Biochemist: How does a nanobody grip a mostly helical surface where greasy side chains sit beside glutamates and a histidine, without burying polar groups unpaired? The target is a DUF1878 domain-containing protein from Bacillaceae.

Target: MMDELLKRIERLEYYQQLLLEIVNTNDYPFTKLIIQKKLGPEEVLEFQHLCEYMNNKLQEQKAEGLLYFYPLLKEFSDKLNRKLEVKETVESCLQQYLYVELMTEFKKCLLG

Starting nanobody: QVQLVESGGGLVQAGGSLRLSCAASGNISSIYAMGWYRQTPGSQRELVATILMRRYGDAGNTNYVDSVKGRFTISGDNAKNTVYLQMSSLKPEDTAVYYCNLYDLSRIFRPDGRYWGQGTQVTVSS

Structure prediction before any mutation:
């Protein structure tokens, strides 16, 4: 039973690698990153919640007249899953049109 | 299609308790999140609590907004595709419309992967 389960996992991981070689990842760079960094569904859900939270804070700070969001980027970096790198995450989200306003502001902070 | 049936809510005095429930039916994937968001007029909808629901095993992996930790408890019944929010030590600040949410994790970045209930008013008087 344990040996059969491990063999199934090995086969599935092999298929994953083969599938990554044949898909066009230019359209889905963040989804590819999830797969490559081996984030599970719970970790992806946590990321989605983090982005919602950060976007709500961004809207609040913009409404207060703030123009620079370095502290927000720092909070995002501190809370981001350790499997993910901040710059790569921001770029891949933008390329996949995810959280565009938020990631645009983060990109500005990273460039400056 | 997924349908969400909400129940619970109402008026309660500060310090009191309420229990919300939300049952999902329809084409539900093997792994999905359910929970509640809340919204007051003029504000953004914010997460309250979520729980990971799965075909195999018990519901788990809960997440709470900081302002409700220790006061609210989310739980799930995988067999009924139903989640419950036990709200205790209620404060006037908890007054809001509470929306049940289901998020299909096979479609987590897609608009058609998210479903909302009609909302239920929770009012906490001082």
């Amino acid at each position: 039973m344990m040996d059969e389960l491990l063999k199934r996992i090995e086969r599935l991981e092999y298929y994953q690698q083969l599938l990554l070689e044949i898909v066009n990842t230019n359209d889905y760079p963040f989804t590819k990153l999830i797969i490559q960094k081996k984030l599970g569904p719970e970790e992806v859900l946590e990321f989605q919640h983090l982005c919602e939270y950060m976007n709500n804070k961004l809207q609040e700070q913009k409404a207060e007249g703030l123009l620079y969001f370095y502290p927000l980027l720092k909070e995002f970096s501190d809370k981001l899953n350790r499997k993910l790198e901040v710059k790569e995450t921001v770029e891949s989200c933008l390329q996949q049109y995810l959280y565009v306003e938020l990631m645009t502001e983060f990109k500005k902070c990273l460039l400056g | 299609q997924v349908q969400l049936v909400e129940s619970g809510g109402g008026l309660v005095q500060a310090g009191g308790s309420l229990r919300l429930s939300c049952a999902a039916s329809g084409n539900i994937s093997s792994i999905y999140a359910m929970g509640w968001y809340r919204q007051t007029p003029g504000s953004q909808r914010e997460l309250v609590a979520t729980i990971l629901m799965r075909r195999y095993g018990d519901a788990g992996n809960t997440n709470y907004v900081d302002s409700v930790k220790g006061r609210f408890t989310i739980s799930g019944d995988n067999a009924k595709n139903t989640v419950y929010l036990q709200m205790s030590s209620l404060k006037p600040e908890d007054t809001a419309v509470y929306y049940c949410n289901l998020y299909d994790l096979s479609r987590i970045f897609r608009p058609d992967g998210r479903y909302w209930g009609q909302g239920t008013q929770v009012t906490v008087s001082s």

Structural biologist: Every structure and binding effect here comes from computation, not experiment. Numbering is sequential along each chain. Initially, the nanobody's Phe109 rests against the target's Phe30, Ile34, Val44, Leu98 and Tyr99. Its Tyr37 and Arg114 pair with target Glu52, and its Thr50 leans on target His49.

Biochemist: What does Phe109→Leu/Arg114→Ser do in CDR3?

Structural biologist: Predicted affinity falls sharply, and no reliable pose emerges. The mutant shrinks a hydrophobic side chain and removes the charge that paired with target Glu52; either could matter.

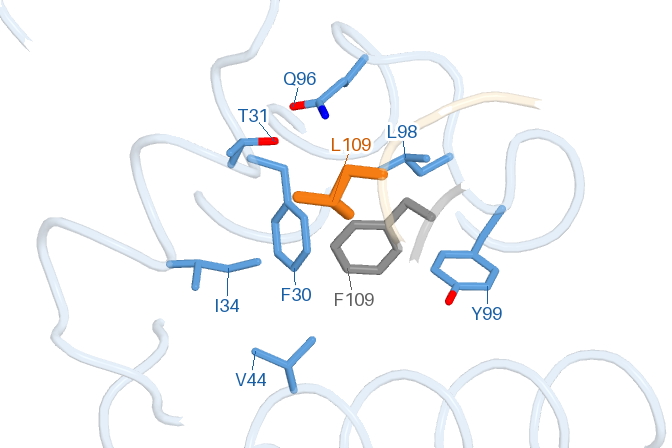
Phe109→Leu near target Phe30, Ile34 and Leu98, with the old side chain gray, the new orange and target residues blue. Here and below, any dashes link polar atoms that lie close in one sampled model; the discussion ignores those that don't recur across predictions.

Biochemist: And Ala33→Leu/Thr50→Asn/Ile108→Phe, across all three CDRs?

Structural biologist: Again predicted affinity falls steeply, with placement uncertain. The original residues touched target Leu45, His49 and Val44, respectively. Larger replacements may crowd that helix.

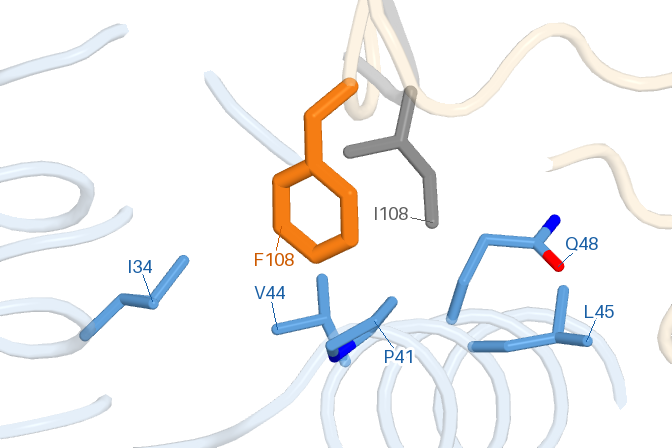
Ile108→Phe, overlaid on the earlier pose, near target Val44 and Leu45.

Biochemist: What about Thr50→Asp alone, in CDR2?

Structural biologist: Predicted affinity rises. Where threonine simply touched target His49, aspartate hydrogen-bonds to it, and a carboxylate is a natural partner for an imidazole NH. The nanobody's Asn63 also packs against His49, while its Phe109 leaves target Val44. This becomes the working design.

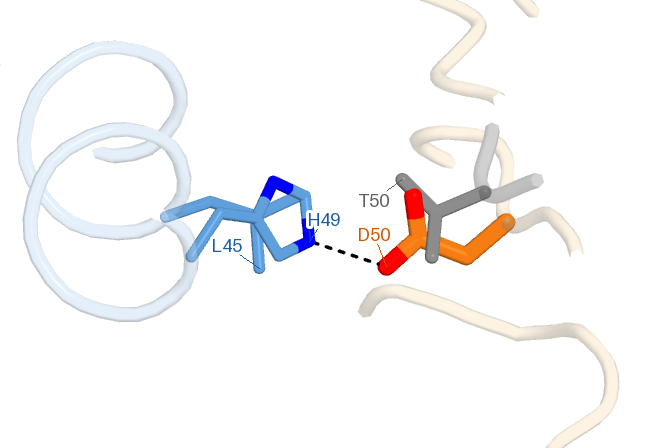
Thr50→Asp beside target Leu45 and His49.

Biochemist: Then Asp50→Asn?

Structural biologist: Predicted affinity falls. Asparagine loses the His49 hydrogen bond and only grazes target Leu45. The shapes are similar, so the carboxylate probably matters. Asp50 stays.

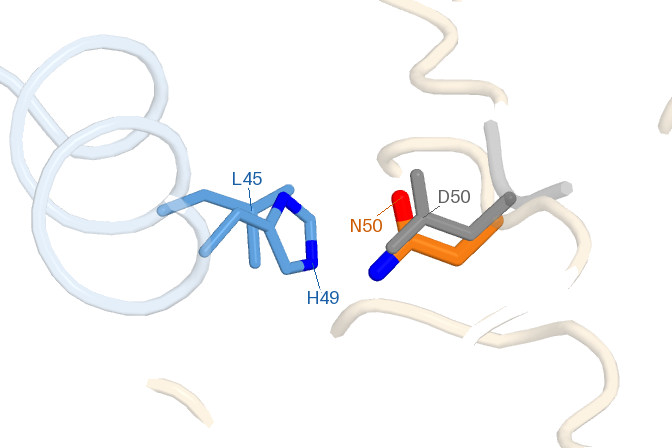
Asp50→Asn near target Leu45 and His49.

Biochemist: How does Tyr103→Phe/Phe109→Leu/Arg114→Tyr fare in CDR3?

Structural biologist: It lowers predicted affinity. Phe103 keeps target Gln48 and adds Leu45, and Leu109 still finds hydrophobic partners. Tyr114 trades the Glu52 salt bridge for a hydrogen bond to target Gln48, possibly a poor exchange, though the edits aren't separated.

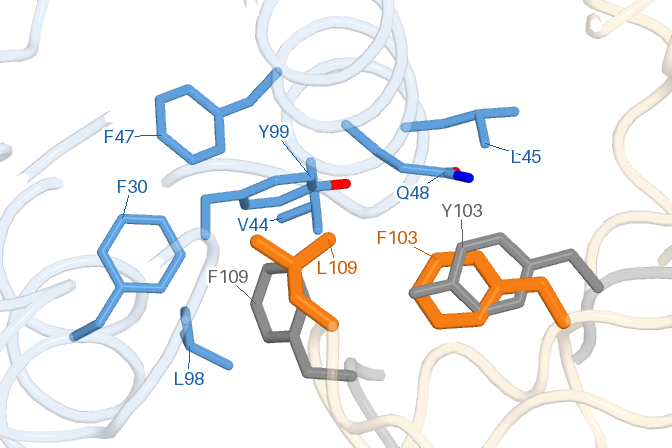
Phe109→Leu and Tyr103→Phe near target Phe30, Leu45 and Gln48.

Biochemist: Ile31→Met/Leu105→Ile, in CDR1 and CDR3?

Structural biologist: Predicted affinity is essentially unchanged. Both positions touch target Pro41 before and after, so its ring seems to accept various aliphatic neighbors. Neither edit is kept.

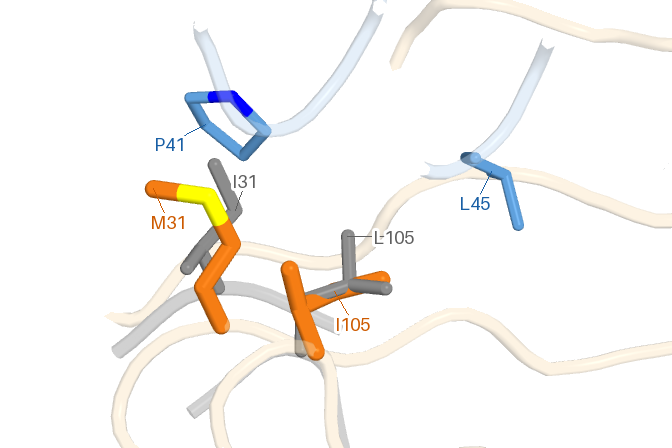
Leu105→Ile and Ile31→Met near target Pro41 and Leu45.

Biochemist: What happens with Leu52→Phe/Phe109→Ile?

Structural biologist: Predicted affinity falls. In CDR2, Phe52 extends leucine's contact with target Glu42 to Pro41 and Leu45. However, Ile109 leaves target Phe30, Ile34 and Leu98 for Tyr28 and Thr31. Abandoning that hydrophobic cluster may outweigh the added packing.

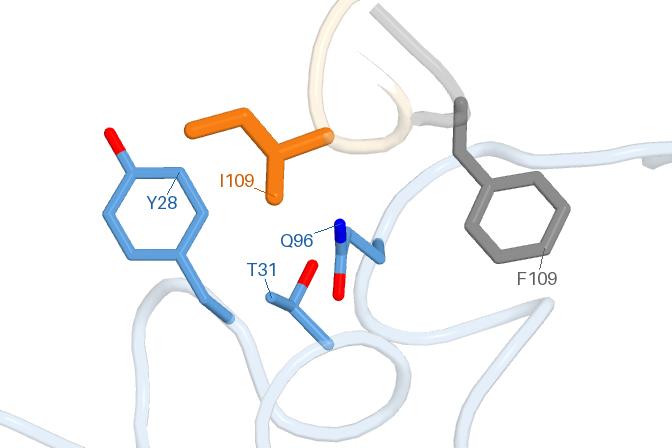
Phe109→Ile near target Tyr28 and Thr31, with the old binder overlaid on the new pose.

Biochemist: And Leu52→Glu/Arg54→Tyr/Leu105→Trp?

Structural biologist: There is a large fall in predicted affinity, with no dependable pose. Leu52 lay against target Glu42, which Arg54 skimmed, so a glutamate there might be repelled. Tryptophan might also be too bulky beside target Pro41.

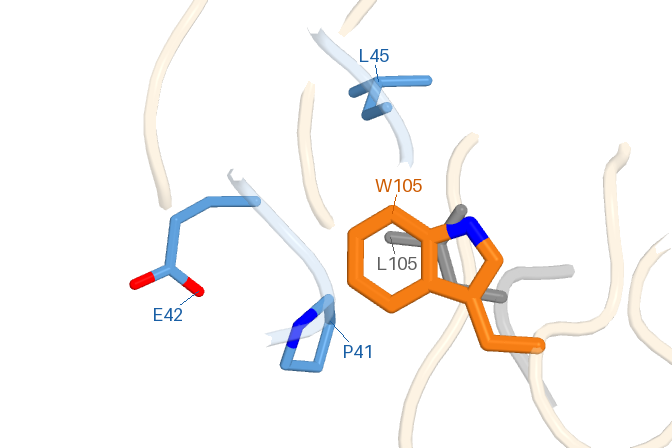
Leu105→Trp near target Pro41, Glu42 and Leu45.

Biochemist: What about Phe109→Leu by itself?

Structural biologist: Predicted affinity holds about level. Leucine keeps target Phe30 and Leu98, loses Ile34, and gains Phe47, Gln48 and Tyr99. An aromatic ring thus seems optional, which points suspicion at the accompanying edits in the earlier Leu109 mutants, both of which removed Arg114. The working design retains Phe109.

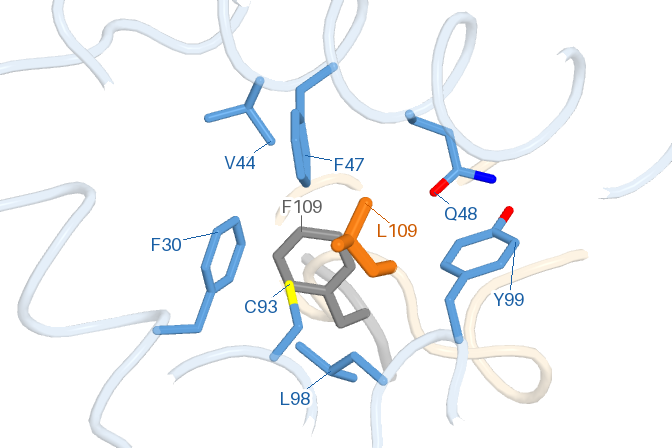
Phe109→Leu among target Phe30, Phe47, Leu98 and Tyr99.

Biochemist: Asp50→Lys?

Structural biologist: Predicted affinity falls heavily, and the pose becomes uncertain. A long, positive side chain presumably cannot replace a short hydrogen-bond acceptor beside target His49.

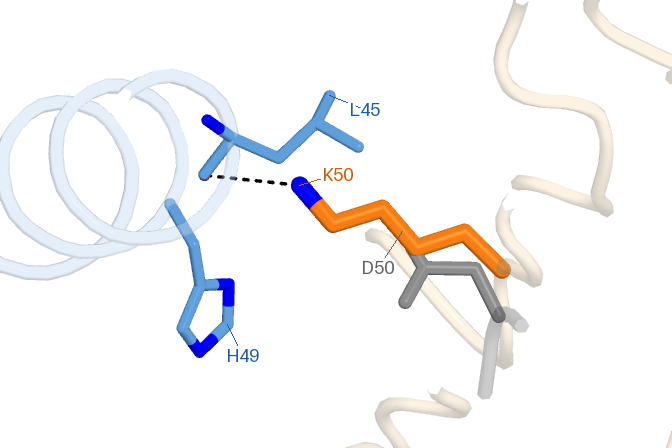
Asp50→Lys near target Leu45 and His49.

Biochemist: How about Arg54→Tyr/Leu105→Met?

Structural biologist: That raises predicted affinity. Tyr54 hydrogen-bonds to target Glu42, which arginine hardly reached. Flexible Met105 spreads over target Pro41, Val44 and Leu45, where leucine touched only Pro41. Either could be responsible, and both join the working design.

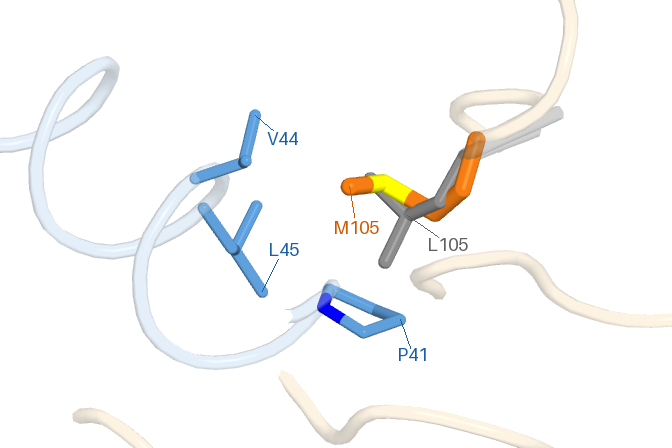
Leu105→Met beside target Pro41, Val44 and Leu45.

Biochemist: Ser30→Arg/Asp50→Thr/Met105→Ile?

Structural biologist: Predicted affinity falls. Position 30, in CDR1, makes no lasting contact either way. Thr50 gives up the hydrogen bond to target His49, and Ile105 loses target Val44. Reversing the earlier Thr50→Asp gain probably contributes.

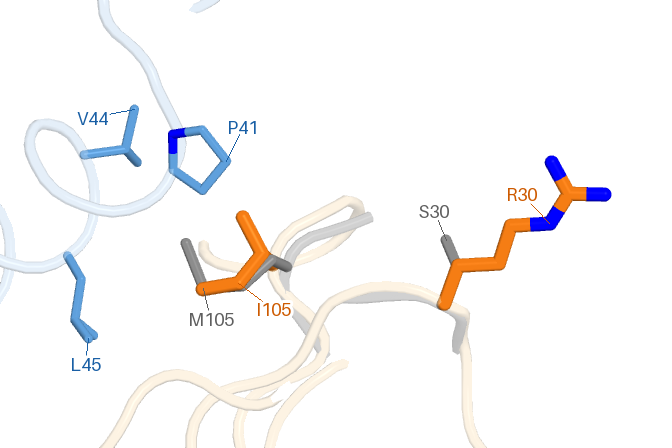
Met105→Ile and Ser30→Arg, with target Pro41, Val44 and Leu45.

Biochemist: What of Tyr56→Asn/Asp58→Glu in CDR2, together with Ser106→Pro in CDR3?

Structural biologist: Predicted affinity rises, although none of these positions steadily touches the target, before or after. Elsewhere, the nanobody's Tyr103 gains a hydrogen bond to target Glu52, its Ile108 reaches Leu45, and its Asp50 packs against His49. Proline might stiffen CDR3, but the contacts don't establish a cause. All three edits carry forward.

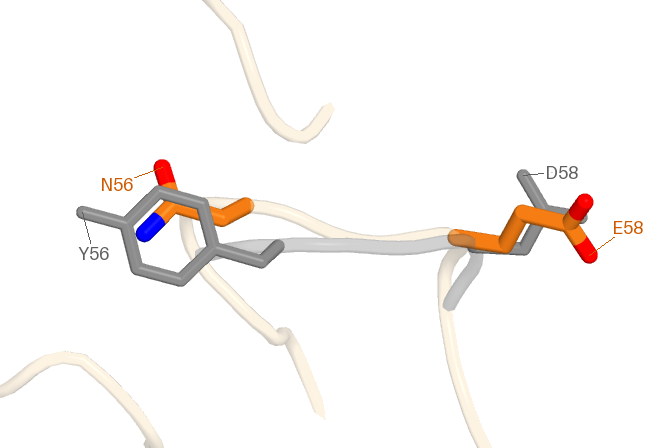
Tyr56→Asn and Asp58→Glu, with no target residue close enough to draw.

Biochemist: And Met53→Phe in CDR2?

Structural biologist: Predicted affinity falls sharply. Neither side chain holds a target contact, so the effect looks indirect. The nanobody's Tyr32 engages target Pro41 and the Leu45 backbone, while its Ile31 loses Pro41, its Asp50 stops packing against His49, and its Tyr103 loses a hydrogen bond to Gln48. The ring may rearrange neighboring loops.

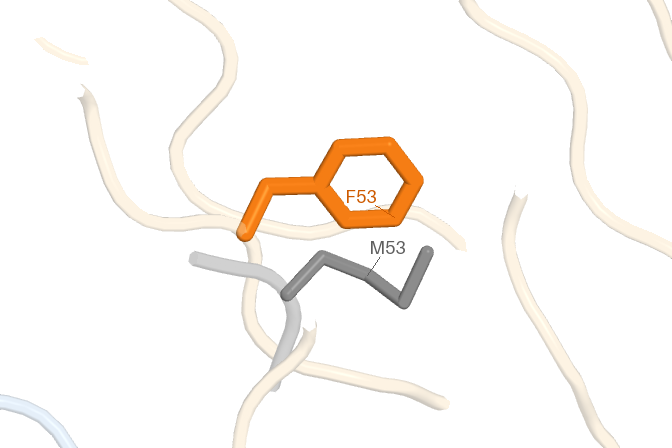
Met53→Phe, with no target residue within drawing range.

Biochemist: Asp50→Glu?

Structural biologist: The fall in predicted affinity is large, and no trustworthy pose remains. The charge is the same, so the extra methylene probably misplaces the carboxylate that bonded to target His49.

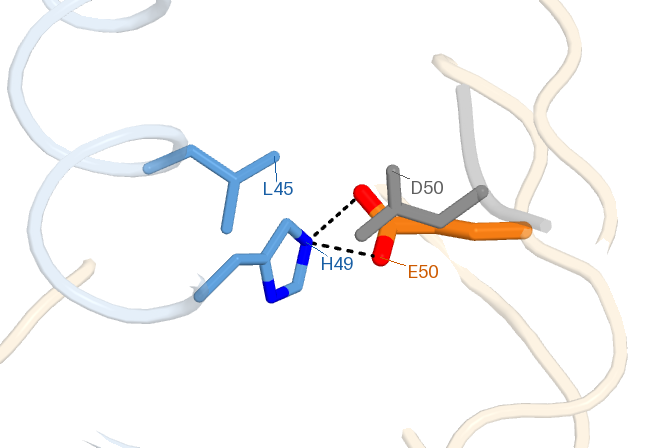
Asp50→Glu near target Leu45 and His49.

Biochemist: What does Ala33→Met/Asp50→Gln/Tyr103→Leu give?

Structural biologist: A steep fall in predicted affinity. Met33 touches target Leu45, as alanine did, but Gln50 leaves target His49 for Leu45. Leu103 only brushes Leu45 and Gln48, losing tyrosine's hydrogen bonds to target Gln48 and Glu52. Both polar losses plausibly contribute.

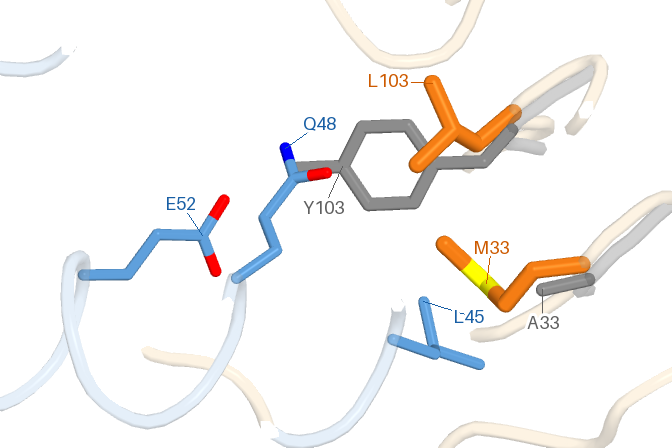
Tyr103→Leu and Ala33→Met near target Leu45, Gln48 and Glu52.

Biochemist: And Tyr54→Phe/Tyr103→Lys?

Structural biologist: Predicted affinity falls substantially, leaving the placement unresolved. Tyr54 by now only skims target Pro41 and Glu42, whereas Tyr103 both packs and hydrogen-bonds. That makes Lys103 the likelier cause, though it isn't isolated.

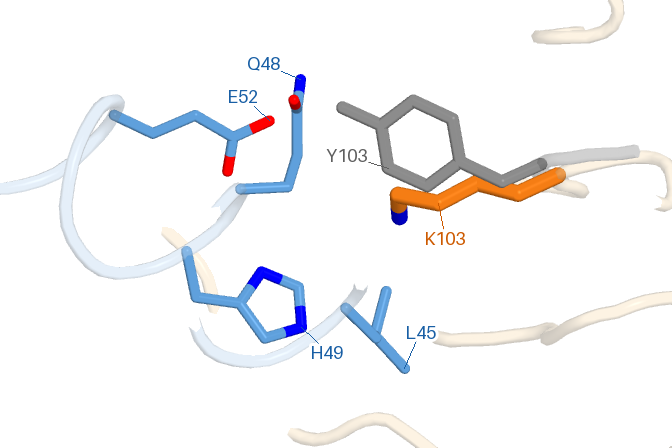
Tyr103→Lys, overlaid on the earlier pose, near target Leu45, Gln48 and Glu52.

Biochemist: Which design comes out best overall?

Structural biologist: The one carrying Thr50→Asp/Arg54→Tyr/Tyr56→Asn/Asp58→Glu/Leu105→Met/Ser106→Pro. Its predicted affinity is far above the start's, and its interface is modelled with confidence.

Final nanobody: QVQLVESGGGLVQAGGSLRLSCAASGNISSIYAMGWYRQTPGSQRELVADILMYRNGEAGNTNYVDSVKGRFTISGDNAKNTVYLQMSSLKPEDTAVYYCNLYDMPRIFRPDGRYWGQGTQVTVSS

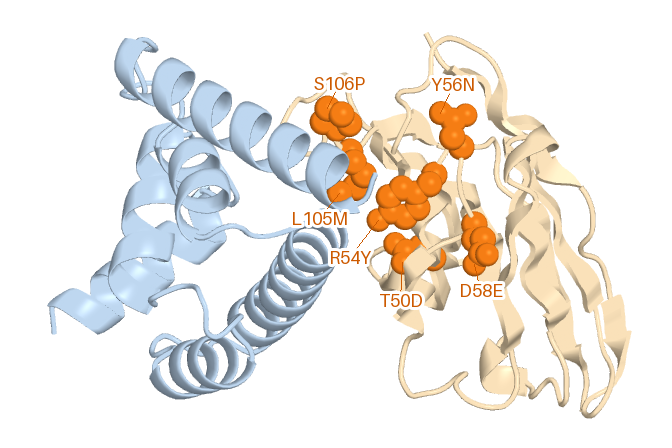
The final complex, with the target pale blue, the binder pale orange and side chains that differ from the start as orange spheres.

Biochemist: So what does this target want from a binder?

Structural biologist: The predictions favor a short carboxylate, Asp50, against target His49. Target Glu52 is served by the nanobody's Tyr37, Arg114 and Tyr103, the last also bonding to target Gln48. Framework Gln44 and Arg45 hydrogen-bond to target Asn56, though neither is varied.

For hydrophobic cover, they favor phenylalanine or leucine at 109 against target Phe30 and Leu98, with aliphatic Ile31, Ala33, Leu52, Met105 and Ile108 along the target's Pro41, Val44 and Leu45 patch.

They disfavor longer, neutral or positive side chains at 50, and phenylalanine at 53 despite its lack of target contact. More tentatively, since the evidence comes from combined edits, avoid replacing Tyr103 or Arg114, putting isoleucine at 109, or placing an acid at 52 beside target Glu42.